# Nanobody replacements at the surface of a Sel1 repeat protein

The starting design was a 113-residue nanobody (VHH) modelled against a Sel1 repeat family protein from Ectothiorhodospiraceae, possibly a single domain of it. All structures and changes in binding described here were computed, and none was measured.

Target sequence: MAQAAYAIGRRYEMGDGVAMQMETAARFYRQAALRGLPEAQHALGFLHATGQGVPRSNELAVSWLQQAAENGHAEAQHNLGVMYAEGRGVEVDYQTAVKWFYQAAINGCGPAREWLESRSDEAITVG

Starting nanobody sequence: QVQLVESGGGLVQPGRSLRLSCAASGYPVSKEFTAWYRQAPGKQRELVASIDKEELIRYADSVKGRFTISRDNGKNTVYLQMNSLKPEDTAVYYCNVKHGKYWGQGTQVTVSS

Predicted starting complex, target first:
């Protein structure tokens, strides 16, 4: 059920075999996200953060991204790191941001590794 | 005037890599949602990767782990690094800025043995 709802949401988000309908994509993603599917939690969080098909809400985005990140979703971990680094829907917290970027990098997210490397000379503080 | 110029496409063998560039002028890419789309013959244009103004990222499932979107704000350029290319990645790739408002002309990527 969750995988099927996610797959339908993807078709509407990407315009695969149907016209793009972001509101419909978000509704199907919500069904899958409520059942704990990390891909759908990430997708729904991203749509809230960017205001695609739903009203923009950084608070809702953080909530969904947090769930996906805790479930090991690398892109969600990266995106949650961004939310903390920029103070989007949460107060700025660079230590938490670095933690999530590191986790994303371990899980194969290239952009997170690049973020950490670009700040290694500035942001690394031991102790 | 806003111009988006894609480059870096070409003909490559399966398993190889390409890096696409989208150089923007007249508009800062750092301030906007930016995306790469692709369109294969006879198919609808599909989203491949996107990055927002604070660098939130999202990839199509078919390219996860193989493609990386990035941005160099100093050069006002958006990149798509495409590794482990497959024949099904063959398409014209389009750069998009501001949720469909600005489009490049496209660059052809062909993956064939």
């Amino acid at each position: 059920m969750a995988q099927a709802a996610y797959a339908i949401g993807r078709r509407y988000e990407m315009g695969d075999g149907v016209a793009m309908q972001m509101e419909t994509a978000a509704r199907f993603y919500r069904q899958a996200a409520l059942r704990g599917l990390p891909e759908a939690q990430h997708a729904l969080g991203f749509l809230h953060a960017t205001g695609q098909g739903v009203p923009r809400s950084n608070e809702l985005a953080v909530s969904w991204l947090q769930q996906a990140a805790e479930n090991g979703h690398a892109e969600a971990q990266h995106n949650l790191g961004v939310m903390y680094a920029e103070g989007r829907g949460v107060e700025v917290d660079y230590q938490t941001a670095v933690k999530w970027f590191y986790q994303a990098a371990i899980n194969g997210c290239g952009p997170a590794r690049e973020w950490l490397e670009s700040r290694s000379d500035e942001a690394i503080t031991v102790g | 005037q806003v111009q988006l110029v894609e480059s870096g496409g070409g003909l490559v063998q399966p398993g190889r890599s390409l890096r696409l560039s989208c150089a923007a002028s007249g508009y800062p890419v750092s301030k906007e949602f930016t995306a790469w789309y692709r369109q294969a013959p006879g198919k609808q244009r599909e989203l491949v990767a996107s990055i927002d103004k604070e660098e939130l990222i999202r990839y199509a499932d078919s390219v996860k782990g193989r493609f990386t979107i990035s941005r160099d704000n100093g050069k006002n350029t958006v990149y798509l690094q495409m590794n482990s290319l497959k024949p099904e990645d063959t398409a014209v790739y389009y750069c998009n800025v501001k949720h469909g408002k600005y489009w490049g002309q496209g660059t052809q990527v062909t993956v064939s043995s």

Residues are numbered sequentially along each chain, without an antibody numbering scheme.

The nanobody lay with CDR2 across the target's helices. Its L56, I57 and R58 covered a patch that included target F46, H78 and V82, while its D52 and E54 formed salt bridges with target R88. Binder F33 in CDR1 and H99 in CDR3 met target Q52, and the framework supplied further contacts, including a salt bridge from binder D61 to target R10.

## Round 1: R58Y

R58Y brought a large predicted loss in complex formation. The CDR2 arginine had formed a salt bridge with target E13, hydrogen-bonded to Y29 and rested against H42, A43 and F46, although it lay near the like-charged R10. The tyrosine variant had no reliable pose. Losing the positive charge opposite E13 was a plausible cause.

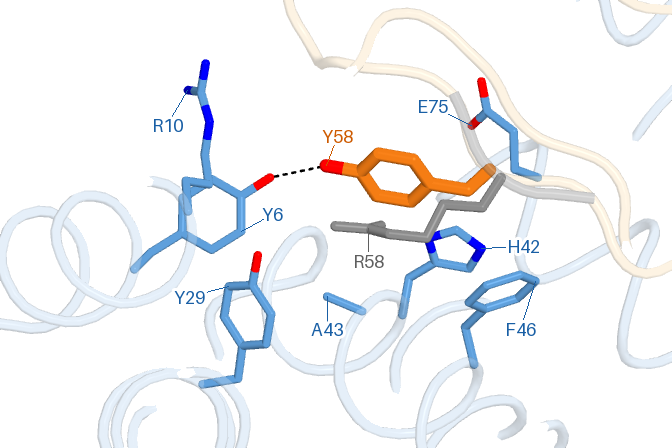
R58Y near target R10, Y29, H42 and F46, with the old side chain gray, the new one orange and target residues blue. In every panel, a dashed line is a polar contact in that particular model; a bond that most other predictions lack is treated as absent in the text.

## Round 2: S50Y and R58F

The variant with S50Y and R58F was predicted to associate far less readily than the starting design. Binder S50, in CDR2, had only grazed target F46. Phenylalanine at 58 could offer neither the salt bridge nor the hydrogen bond that arginine had made. The complex could not be modelled with confidence, and the two replacements' effects could not be separated.

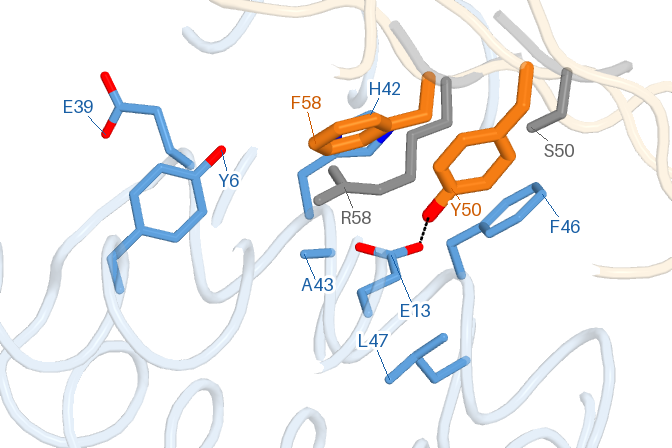
R58F and S50Y with target E13, H42, A43 and F46.

## Round 3: F33W

Swapped into the starting design, F33W left predicted binding about the same. The CDR1 phenylalanine had packed against target F46 and Q52, whereas tryptophan only brushed them. Since the looser contact came at no evident cost, close aromatic packing here seemed dispensable. Phenylalanine stayed.

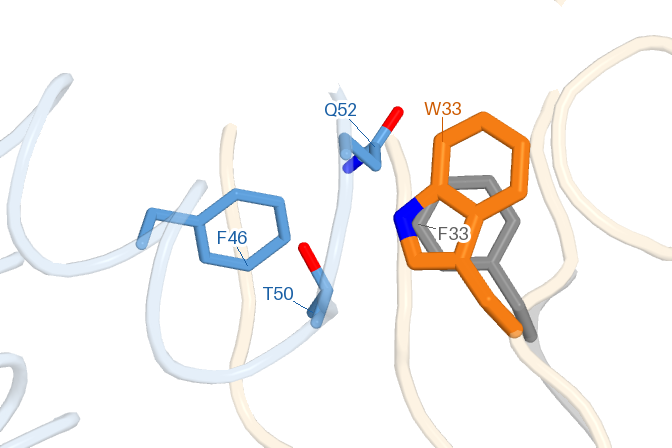
F33W beside target F46, T50 and Q52.

## Round 4: I57L

For I57L, the predicted consequence was a gain in complex formation, and the variant became the best design so far. Like isoleucine, leucine at this CDR2 position lay against target H78 and P111 and made a backbone hydrogen bond to N79. Elsewhere, the salt bridge from binder K64 to target E75 disappeared. These contacts did not explain the gain, though branching farther from the backbone may have given a better fit.

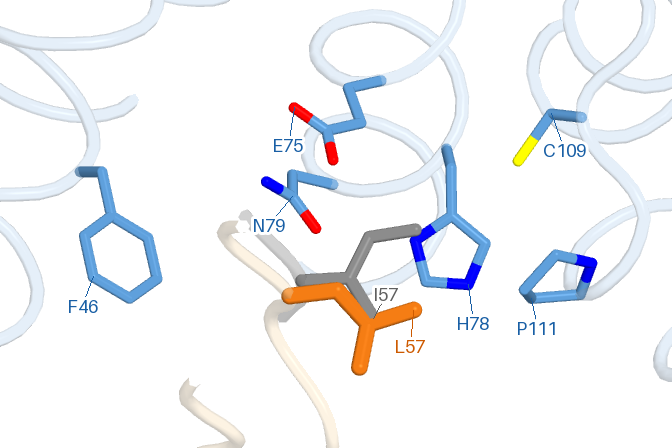
I57L among target H78, N79 and P111.

## Round 5: R58Y

With R58Y, the nanobody was predicted to associate much less readily than the best design so far, which now carried L57. The arginine had been salt-bridged to target E13, hydrogen-bonded to Y29 and H42, and in contact with A43 and F46. Tyrosine again gave no dependable pose, so the neighbouring leucine had apparently not relieved the reliance on arginine.

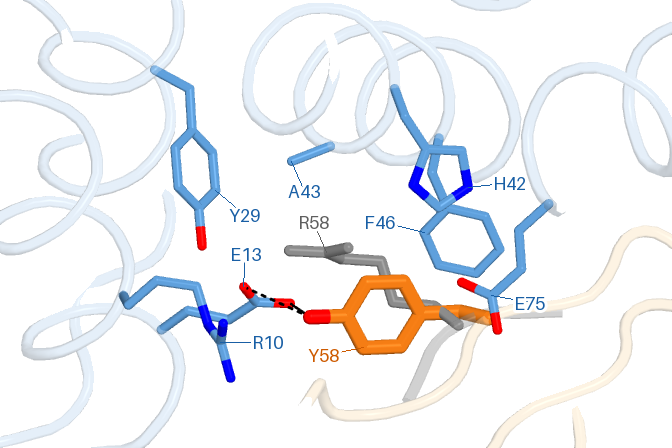
R58Y with target E13, Y29, H42 and F46.

## Round 6: R58V

Introduced into the best design so far, R58V severely impaired predicted binding. No trustworthy pose emerged. Valine is short and nonpolar, and could not replace arginine's polar contacts with target E13, Y29 and H42. A small side chain thus fared as poorly as the aromatic ones, suggesting that missing chemistry mattered more than excess bulk.

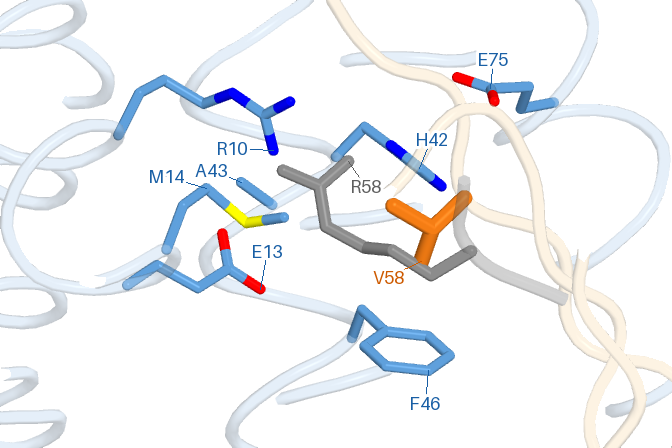
R58V near target E13, H42, A43 and F46.

## Round 7: S50T and L56I

S50T and L56I together produced a large predicted loss. Binder S50 had been at the margin of target F46, while L56 had nestled among target F46, N79, V82, M83 and R88. Both new side chains branch close to the backbone, which at 56 may have spoiled the fit into this largely hydrophobic pocket. With two replacements and no confident model of the complex, the cause remained uncertain.

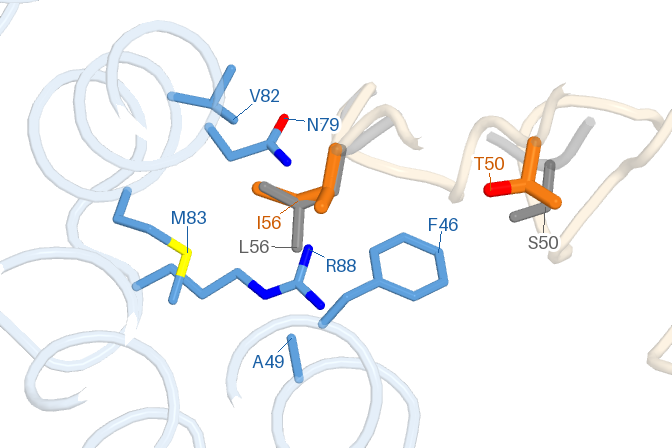
L56I and S50T with target F46, N79, V82, M83 and R88.

## Round 8: E54D and L56V

The variant carrying E54D and L56V was expected to associate far less readily than the best design so far. Binder E54, in CDR2, had formed a salt bridge with target R88 while lying against the like-charged E86. Aspartate kept the charge with less reach, and valine offered less to fill the pocket around target V82 and M83. Either shortening could have contributed, but there was no reliable pose to inspect.

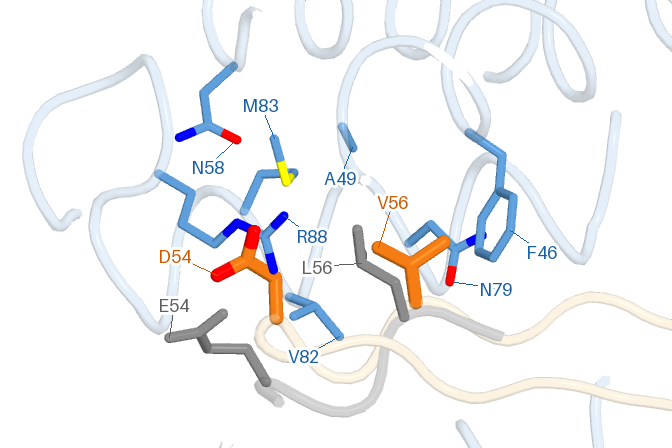
L56V and E54D, with the variant laid onto the earlier design's pose, near target F46, V82, M83 and R88.

## Round 9: S50Y and K53L

Placed in the best design so far, S50Y and K53L weakened predicted binding. Tyrosine at 50 packed on target F46, which serine had scarcely reached, and binder F33 lost its own contact with that ring. Neither lysine nor leucine at CDR2 position 53 touched the target consistently. Crowding near F46 was one possible explanation, although K53L could not be excluded.

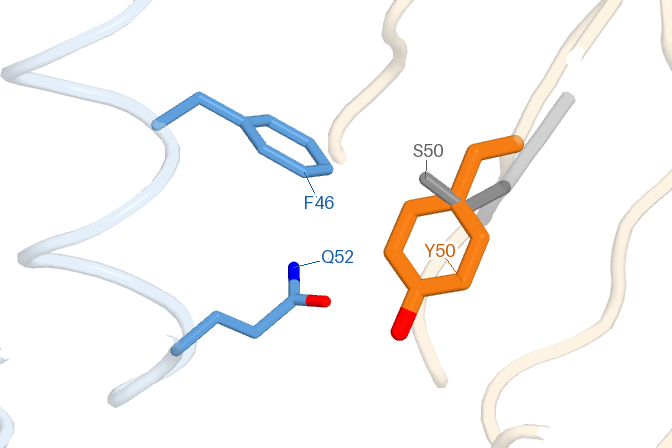
S50Y beside target F46 and Q52.

## Round 10: F33L and E55G

F33L and E55G gave a predicted gain in complex formation, and both were carried forward in the new best design so far. Binder F33 had contacted target F46, T50 and Q52, of which leucine kept only Q52. At CDR2 position 55, glutamate and glycine alike merely skimmed target H78, N79 and V82.

The contacts did not account for the improvement. Leucine may have eased crowding, or glycine may have let the loop bend more comfortably, but neither replacement was tried alone.

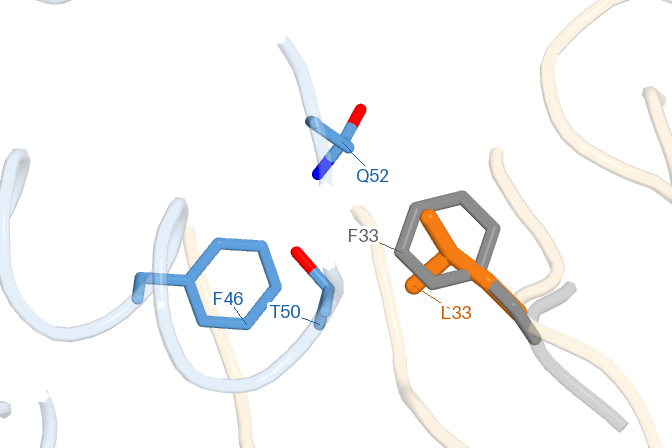
F33L next to target F46, T50 and Q52.

## Round 11: R58Y

The R58Y variant was predicted to associate less readily than the best design so far, now carrying L33, G55 and L57. This time tyrosine could be placed, and it preserved the packing on target H42, A43 and F46. A hydrogen bond to E13 replaced the salt bridge, and the bond to Y29 was lost. The ring could evidently fit, which pointed to arginine's charge and hydrogen bonding as its advantage.

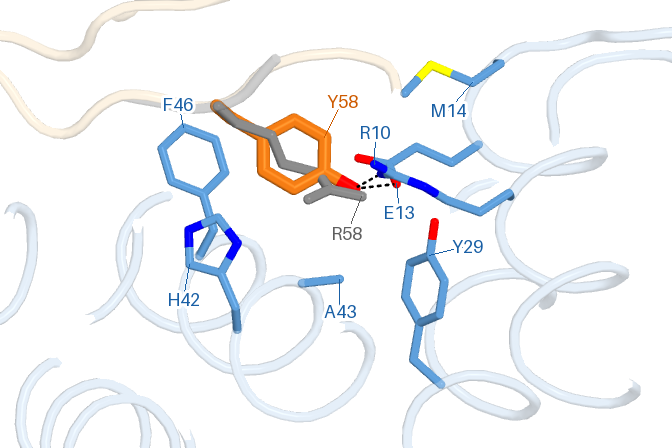
R58Y among target E13, Y29, H42, A43 and F46.

## Round 12: S50F

Swapped into the best design so far, S50F impaired predicted binding. Phenylalanine packed against target F46, where serine had made only glancing contact. As with tyrosine in round 9, an added contact accompanied a poorer result. A ring here may have crowded a surface already occupied by binder L56 and R58.

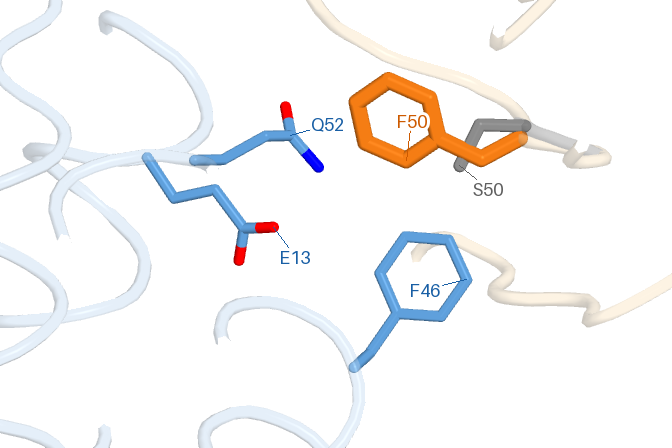
S50F near target E13, F46 and Q52.

## Round 13: E54V and R58Y

The predicted consequence of E54V with R58Y was a large loss. Valine at 54 touched target V82 and R88 but could not keep glutamate's salt bridge to R88. Binder D52 also lost its salt bridge to that arginine, and binder L56 no longer packed on it. Tyrosine at 58 stayed against target H42, A43 and F46, but hydrogen-bonded to R10 in place of the links to E13 and Y29.

The loss exceeded that of R58Y alone in round 11, suggesting that E54 helped hold the contacts around target R88 together.

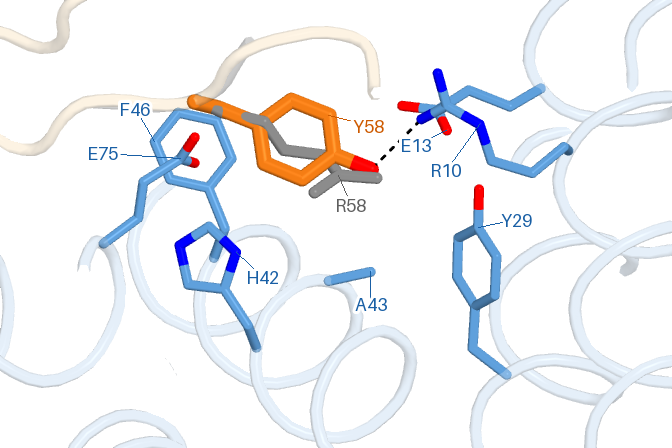
R58Y with target R10, E13, Y29, H42 and F46.

## Round 14: D52W

With D52W, the nanobody was expected to associate less readily than the best design so far. Tryptophan at this CDR2 position kept aspartate's contact with target T50 but gave up the salt bridge to R88. Binder L56 also lost contact with R88, and binder R58 lost its hydrogen bond to target Y29. The missing charge and added bulk probably unsettled the neighbouring residues.

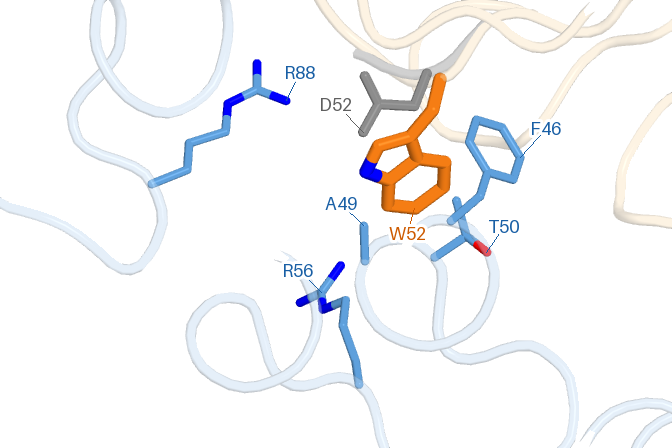
D52W near target T50, R56 and R88.

## Round 15: E54R

Made in the best design so far, E54R reduced predicted binding. The new arginine formed a salt bridge with target E86, removing the earlier pairing of like charges there. However, it now lay against the positive target R88, which glutamate had salt-bridged. Of these two neighbouring target charges, R88 appeared to be the more useful partner.

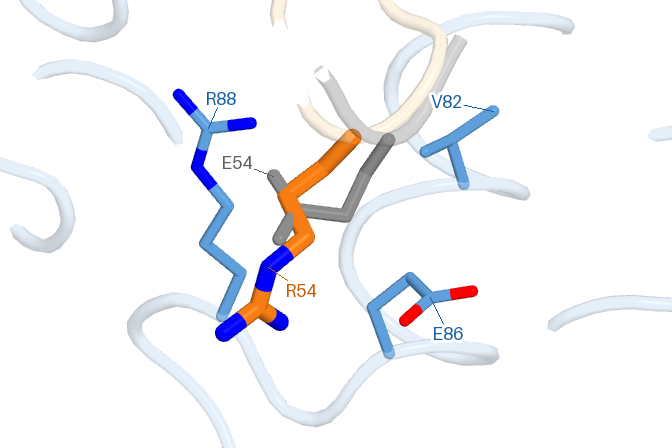
E54R with target V82, E86 and R88.

## Round 16: R58Y and H99E

R58Y and H99E led to a predicted loss in complex formation. Tyrosine packed on target E13, H42, A43 and F46 and hydrogen-bonded to E13, but lacked arginine's salt bridge and its bond to Y29. In CDR3, histidine had rested on target Q52, whereas glutamate only grazed Q52 and T50. The outcome resembled that of R58Y alone, leaving no clear effect to assign to H99E.

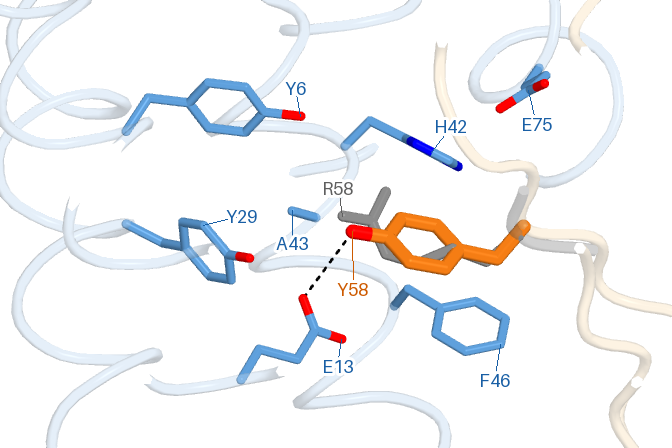
R58Y beside target E13, Y29, H42, A43 and F46.

## Round 17: D52S and R58Y

The variant with D52S and R58Y was predicted to associate less readily than the best design so far. Serine at 52 barely reached target T50 and lost the salt bridge to R88. Tyrosine at 58 again traded the salt bridge with target E13 for a hydrogen bond and lost the link to Y29.

Other contacts rearranged. Binder S50 packed on target F46, binder E54 left target E86 and gained a salt bridge to target R56, and binder L57 added a backbone hydrogen bond to target H42. Binder L33 and L47 lost touch with target Q52 and M14, respectively. The new contacts apparently did not make up for those lost.

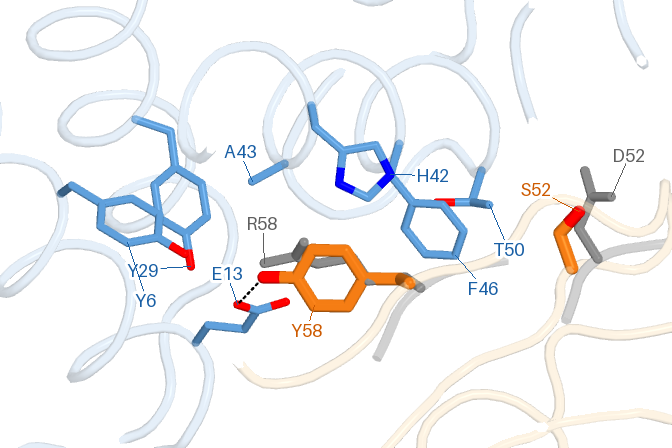
R58Y and D52S with target E13, Y29, H42, F46 and T50.

## The final design

The best design overall came from round 10 and carried F33L, E55G and I57L. It was predicted to bind far better than the start, with moderate confidence in the modelled interface.

Final nanobody sequence: QVQLVESGGGLVQPGRSLRLSCAASGYPVSKELTAWYRQAPGKQRELVASIDKEGLLRYADSVKGRFTISRDNGKNTVYLQMNSLKPEDTAVYYCNVKHGKYWGQGTQVTVSS

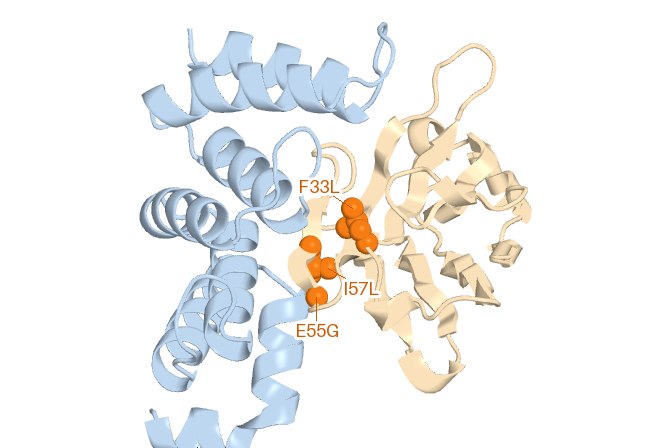
The whole final complex, with the target pale blue, the binder pale orange and side chains that differ from the start as orange spheres.

## What this target wants from a binder

The predictions favored an interface carried by CDR2. Arginine at binder position 58 had the strongest support, pairing with target E13, hydrogen-bonding to Y29 and packing on H42, A43 and F46. Acidic side chains at binder 52 and 54 were favored opposite target R88.

Leucine at binder 57 suited target H78 and P111 better than isoleucine did. Leucine also looked preferable at binder 56, in the pocket around target F46, V82 and M83, although its alternatives were tried only in pairs. Binder L33 and G55 were favored as a combination, and serine remained the preferred residue at binder 50.

The predictions argued against neutral side chains at binder 58, against removing or reversing the charges facing target R88, and against aromatic rings at binder 50, even where they added packing.